Variants of an antibody Fv against a bacterial DUF2132 protein

An arginine was the most distinctive residue of the site on the target, a bacterial DUF2132 domain-containing protein: the starting antibody Fv engaged both its charged side chain and its backbone. All structures and outcomes described here were computed, and none was confirmed by experiment.

Target sequence: MSTPQPNNPLHGITLESMLTELVAHYGWARLGELIEIRCFNHDPSIKSSLTFLRRTPWARSQVEALYLQLKRAPAAPSDGKAGFIKPRRG

Starting Fv: VH: QITLKESGPTLVKPTQTLTLTCTVSGFSLTDYNMHWIRQPPGKALEWLGVIFSDGRKSYNAAFMSRLTITKDNSKNQVVLTMNNMDPVDTATYYCARGSFLTGELEYWGQGTLVTVSS VL: DIQMTQSPSSLSASVGDRVTITCKASQDIGEYLAWYQQKPGKAPKLLIYDADNLHTGVPDRFSGSGYGTDFTFTISSLQPEDIATYFCQQNVIMPYTFGQGTKLEIK

Backbone model:
């Protein structure tokens, strides 16, 4: 049954929670390949990355997009390597 | 002391593959990221890509389809390969060492001019 | 990609003058901007990193400031050896991108 209004798919989800889950799933090296920002590729940590992402809406948007792709992935991929398209820069 | 030097052909014909070697001394390639940058005559610098100390690579999307960066840590060499060269690729090519944990380019080679013409 | 736009594209100044060059990023880059000096026929030389930190061995007449999208590079008292082209560069997201450069000449 369709909802009367679309809801924010990130409702109730903190940036810290998204980043923590992304790091747990991909690790820093893979995350830095998928989103090629400095804080993921040069001495990465949750703390330093949150500091940057909270100040930087375009970078935060890339993290949010990757998180949504992770949450909407089809059931049980066969090898865990397939299905992600590298984020656009820009 | 820290040195970087680019070597390779200075003249390449259109469609040919360019291979440039950056030979370094004074530091280990296992500790620092290495970048390639080019500058067409009279124009802005263009970042081509990086090979990280751990061997990961990132390329500028504008060149990604024809660009490869590799390294040999034991030989202190970083190699740029660029396929299908065109006259618009005429430029001075530089290798550079990134600062330890960040991306600013602390040490540069002298550069080598590569001319692409018939 | 983040575009870096410098102003002016060229300028002439006298020895002893204060020189100011600006750089504008198309997106917020925080403090993650570097300034380079390139003399004719030479490789660029890093002057300033993270917007306002002088690289080792750089004279203190050079300075930088800014945060976000608007950045300023200043030479407090121009010297004859400062004839060069100056470039800004963002290093917050790959591909790293450079300003188009500012050519500085002595009157």

The prefixes H: and L: mark the binder's heavy and light chains, and unprefixed residues belong to the target. Numbering is sequential along each chain and follows no antibody scheme. Each variant was compared with the parent sequence, the best design up to that point.

At the outset, that arginine, Arg38, formed a salt bridge with L:Asp50, lay against L:Tyr32 and hydrogen-bonded to L:Asn91. CDR-L3 paired its backbone with that of Glu36 and Arg38, while the light chain also covered Phe52, Arg55 and Trp58.

The first edit, H:p.Leu101Glu, replaced a CDR-H3 leucine that rested against Asp43. The variant's predicted affinity sank below that of the parent sequence. No reliable binding arrangement emerged, but a carboxylate beside Asp43 would plausibly have been repelled.

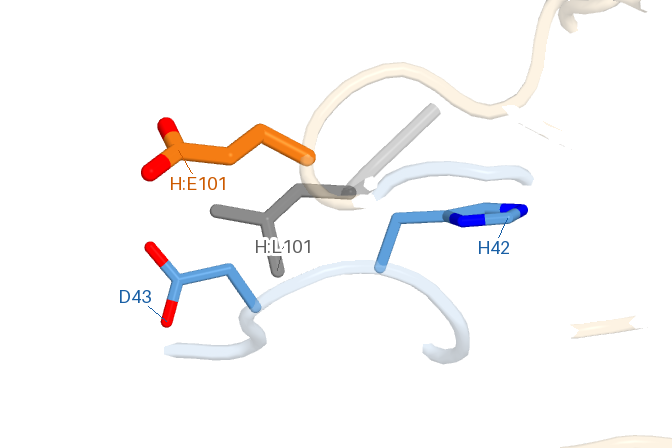
H:p.Leu101Glu near His42 and Asp43, with the old side chain in gray, the new one in orange and target residues in blue. These views use one predicted model apiece and draw its polar contacts as dashes; the text counts only contacts that most of the models share.

In CDR-L3, L:p.Ile93Phe changed an isoleucine that lay against Ile37 and Trp58. In terms of binding the target, the edit was predicted to make the binder inferior. The complex could not be modelled with confidence; perhaps the rigid ring did not fit a space that suited a branched aliphatic chain.

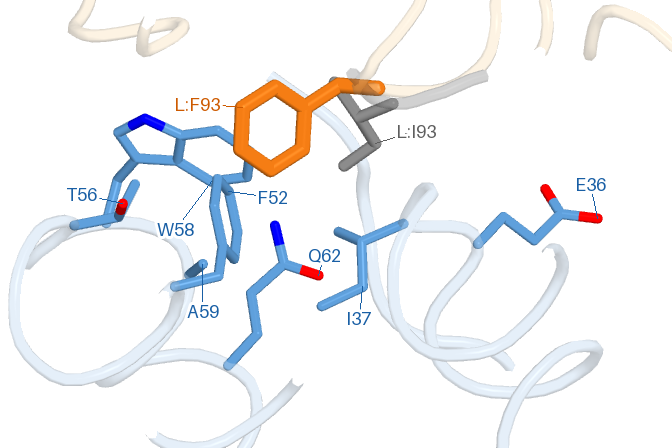
L:p.Ile93Phe, laid onto the parent's pose, with Ile37, Phe52 and Trp58 among the target residues.

Next door, L:p.Met94Thr altered a methionine that leaned on Glu36 and shared a backbone hydrogen bond with it. The modelled interaction suffered. The variant's placement was uncertain, although a short, polar threonine probably covered less of Glu36.

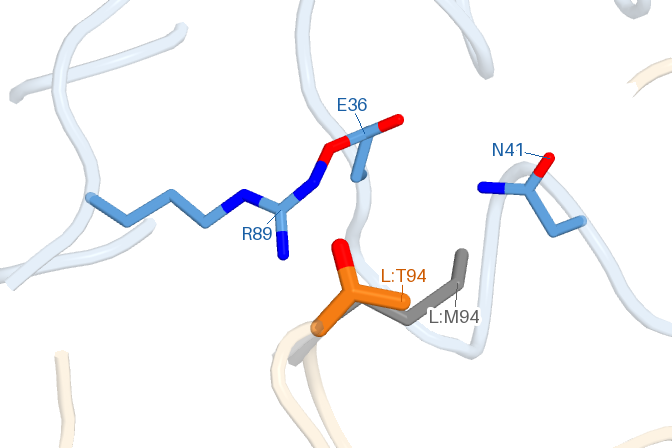
L:p.Met94Thr, laid onto the parent's pose, near Glu36, Asn41 and Arg89.

The edit H:p.Ser58Phe replaced a CDR-H2 serine that hydrogen-bonded to Glu36. Predicted affinity fell below the parent's. No dependable structure resulted, but phenylalanine has no hydroxyl to offer the carboxylate, and its bulk may have crowded the site.

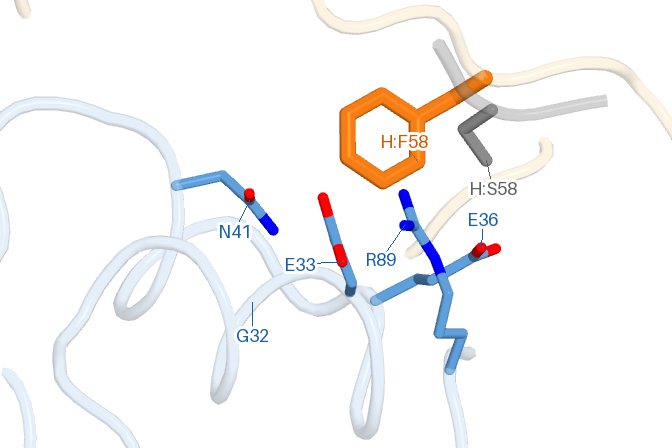
H:p.Ser58Phe with target residues including Glu33, Glu36 and Asn41.

In CDR-H3, H:p.Phe100Arg changed a phenylalanine that had no consistent contact with the target. In predicted binding, this variant was far superior, and it became the parent sequence. The arginine only grazed His42, so direct contacts did not explain the gain. It may have favored a useful loop shape or complemented the charge of acidic residues such as Asp43.

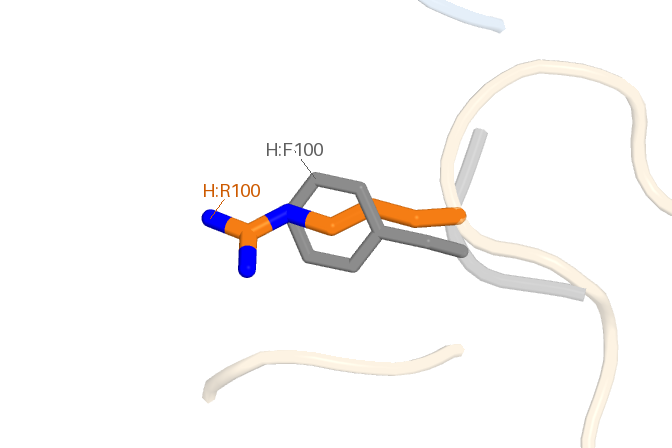
H:p.Phe100Arg, with no target residue close enough to be drawn.

The CDR-H1 edit H:p.Asn33Pro replaced an asparagine at the very edge of contact with His42. The computed interaction suffered. Proline kept the same marginal contact, which left the cause unclear; its constrained backbone or the loss of the polar amide may have mattered.

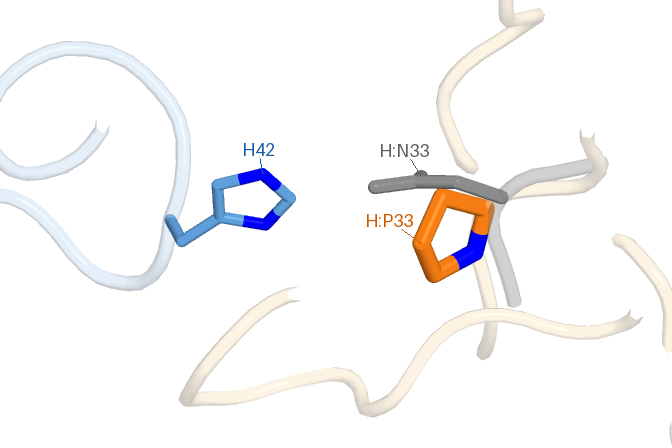
H:p.Asn33Pro beside His42.

With H:p.Thr102Gln, a longer polar side chain replaced a CDR-H3 threonine that sat against Arg38. The variant's predicted affinity sank far below the parent's. Yet glutamine retained the packing and added a hydrogen bond to Arg38. Fitting a longer, flexible chain beside an already surrounded arginine possibly cost more than the bond returned.

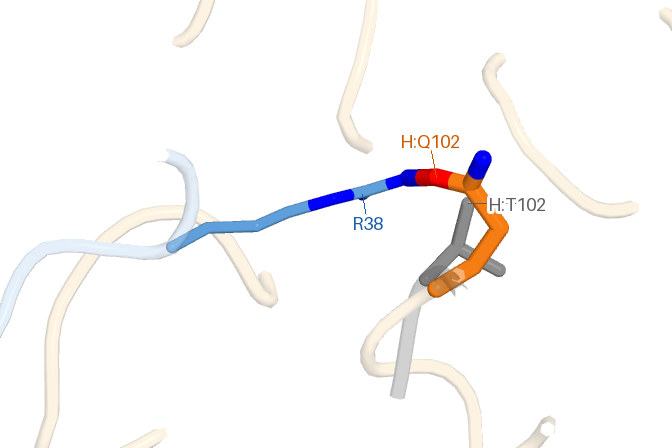
H:p.Thr102Gln beside Arg38.

In CDR-H2, H:p.Phe52Pro removed a ring that lay against Asn41. The edit was predicted to make the binder far inferior. The variant had no well-defined position on the target. Proline presumably gave up the broad packing surface and may also have distorted the loop.

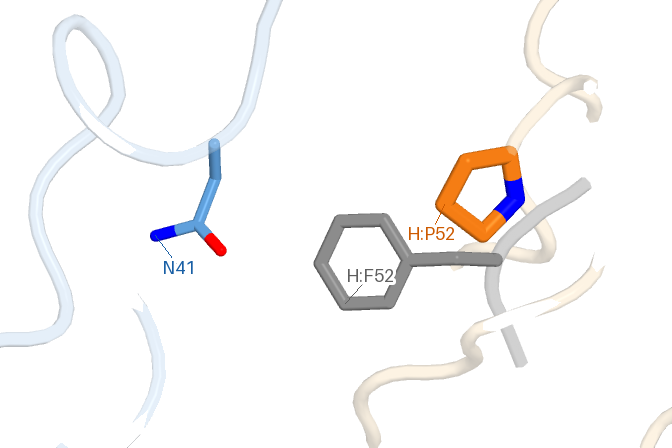
H:p.Phe52Pro beside Asn41.

The edit H:p.Thr102Ile exchanged the threonine against Arg38 for another β-branched residue. The predicted interaction suffered. Isoleucine still touched Arg38, which suggested that threonine's smaller size or its hydroxyl counted for more than contact alone.

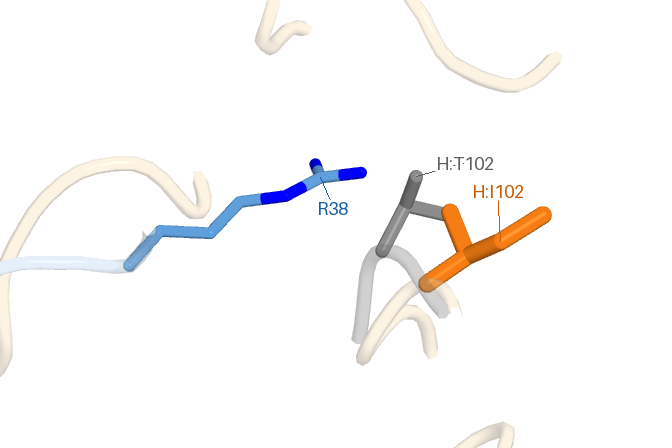
H:p.Thr102Ile beside Arg38.

Next, L:p.Ile93Arg put a charged residue in place of the isoleucine against Ile37 and Trp58. Expected affinity dropped below the parent's. Arginine kept those neighbors and reached Arg89, but H:Thr102 lost its packing against Arg38 and L:Tyr96 its hydrogen bond to His42. As with phenylalanine, extra bulk may have disturbed the fit, here compounded by like charges meeting.

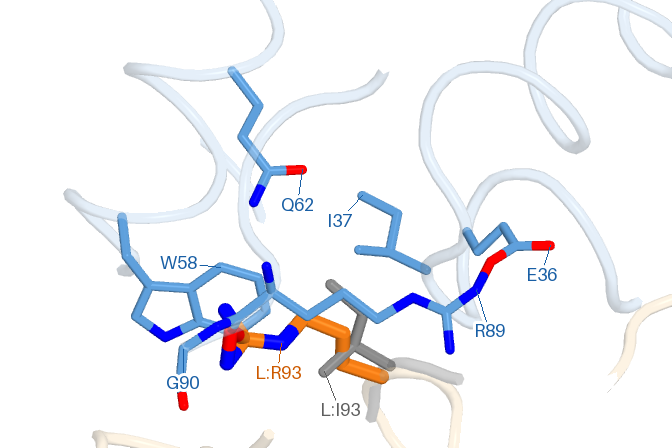
L:p.Ile93Arg with target residues including Ile37, Trp58 and Arg89.

In CDR-L1, L:p.Asp28Gly removed the side chain of an aspartate whose backbone hydrogen-bonded to Trp58. In predicted binding, the variant was about on par with the parent sequence, which was retained. Glycine made the same bond, so the aspartate side chain apparently contributed little.

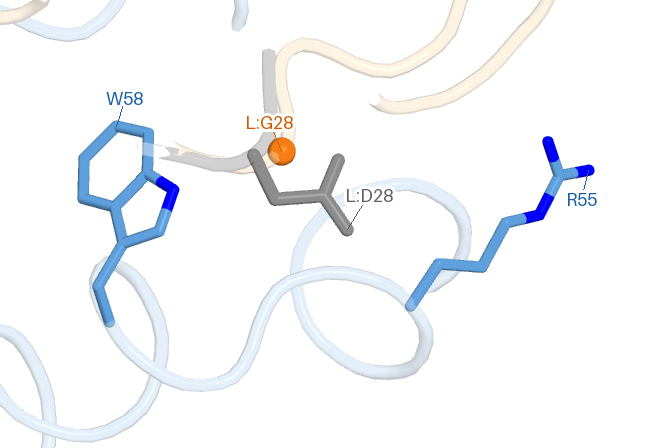
L:p.Asp28Gly near Arg55 and Trp58.

The edit H:p.Gly103Glu added a side chain to a CDR-H3 glycine that just brushed His42. The modelled interaction suffered greatly. Glutamate also only brushed His42, while H:Leu101 parted from Asp43 and L:Tyr96 lost its bond to His42. The loop probably relied on glycine's small size or backbone freedom to position its neighbors.

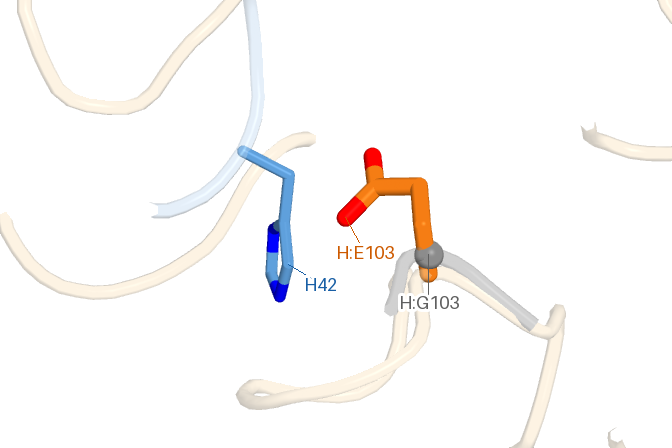
H:p.Gly103Glu beside His42.

With H:p.Thr102Trp, an indole replaced the threonine side chain resting on Arg38. Predicted affinity fell far below the parent's. No trustworthy complex was obtained, but the result agreed with glutamine and isoleucine in suggesting limited room at this position.

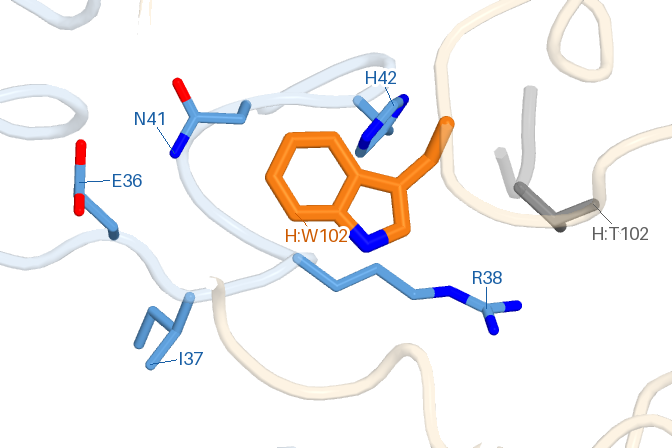
H:p.Thr102Trp, laid onto the parent's pose, with target residues including Arg38, Asn41 and His42.

The edit L:p.Met94Leu changed the methionine that, in the current parent, touched Glu36 and Asn41 and paired with the Glu36 backbone. It was predicted to make the binder superior, and it was carried forward. Leucine kept the packing and backbone bond at Glu36, although the Asn41 contact and the bond from L:Tyr96 to His42 disappeared. The contacts thus offered no clear explanation; leucine may have supplied similar nonpolar bulk with less flexibility to lose on binding.

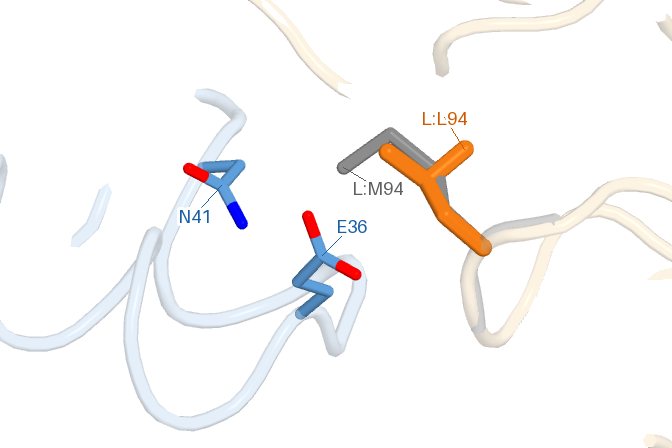
L:p.Met94Leu near Glu36 and Asn41.

Then L:p.Leu94Ala shortened this leucine, which lay against Glu36 and bonded to its backbone. The computed interaction suffered severely. Alanine scarcely reached Glu36, and the backbone bond was gone. Together with the threonine variant, this implied that a sizeable side chain helped hold the backbones in register.

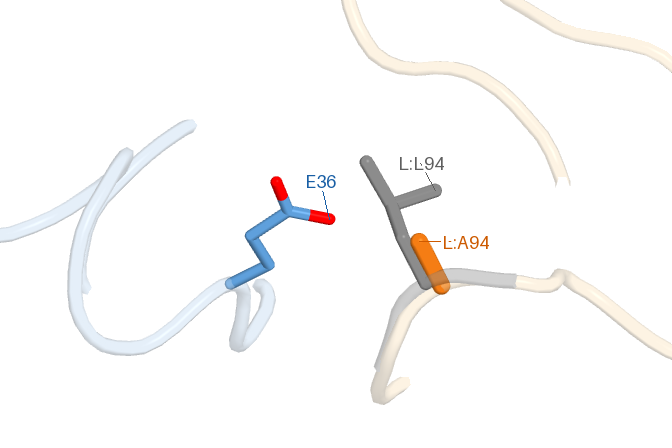
L:p.Leu94Ala beside Glu36.

In CDR-L1, L:p.Gly30Thr replaced a glycine that made no lasting contact with the target. The variant's predicted affinity rose above the parent's, and the edit was kept. Threonine settled against the target's Phe52 and Arg55, probably filling space that glycine had left empty.

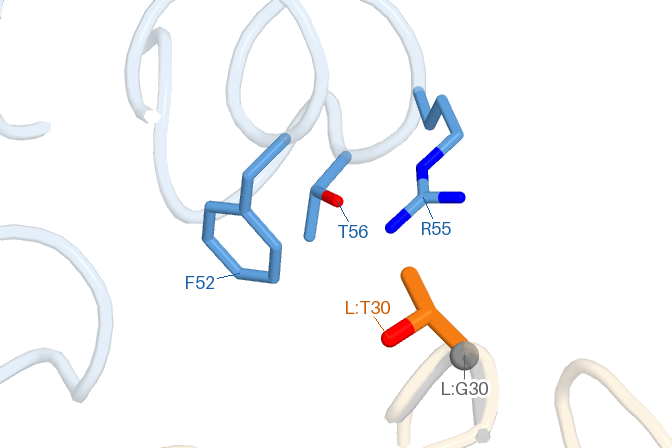
L:p.Gly30Thr near the target's Phe52, Arg55 and Thr56.

The best design overall combined H:p.Phe100Arg, L:p.Met94Leu and L:p.Gly30Thr. It was predicted to bind far better than the starting Fv, and its interface was modelled with confidence.

Final Fv: VH: QITLKESGPTLVKPTQTLTLTCTVSGFSLTDYNMHWIRQPPGKALEWLGVIFSDGRKSYNAAFMSRLTITKDNSKNQVVLTMNNMDPVDTATYYCARGSRLTGELEYWGQGTLVTVSS VL: DIQMTQSPSSLSASVGDRVTITCKASQDITEYLAWYQQKPGKAPKLLIYDADNLHTGVPDRFSGSGYGTDFTFTISSLQPEDIATYFCQQNVILPYTFGQGTKLEIK

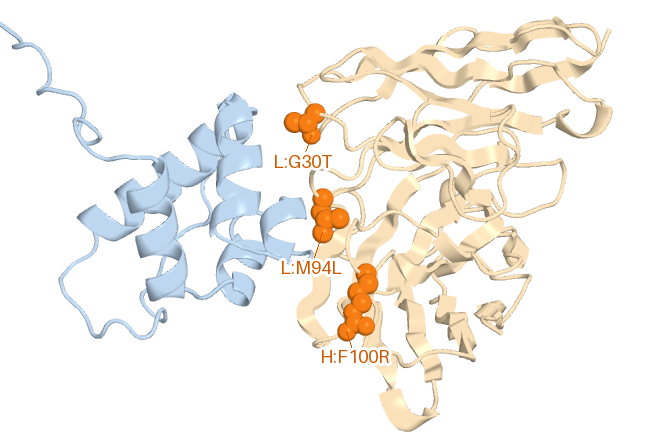
The whole final complex, with the target in pale blue, the binder in pale orange and side chains that differ from the start as orange spheres.

For this target, the predictions favored a binder that surrounded Arg38 with an acid at L:Asp50, an aromatic ring at L:Tyr32 and a hydrogen-bond partner at L:Asn91, while L:Val92 paired with its backbone and L:Glu31 and L:Tyr67 engaged Arg55. Those positions were never varied, so their roles rested on modelled contacts alone. Among the edited light-chain positions, medium-sized aliphatic residues were favored at L:Ile93, against Ile37 and Trp58, and at L:Leu94, against Glu36, along with a compact L:Thr30 against Phe52 and Arg55. In the heavy chain, the predictions favored a ring at H:Phe52 for Asn41, a small hydroxyl residue at H:Ser58 for Glu36 and an amide at H:Asn33 near His42. CDR-H3 fared best with a basic H:Arg100, a nonpolar H:Leu101 and small residues at H:Thr102 and H:Gly103.

The predictions disfavored acids in CDR-H3 near His42 and Asp43, proline in place of H:Asn33 or H:Phe52, added bulk at H:Ser58, H:Thr102 or L:Ile93, and a short side chain in place of L:Leu94.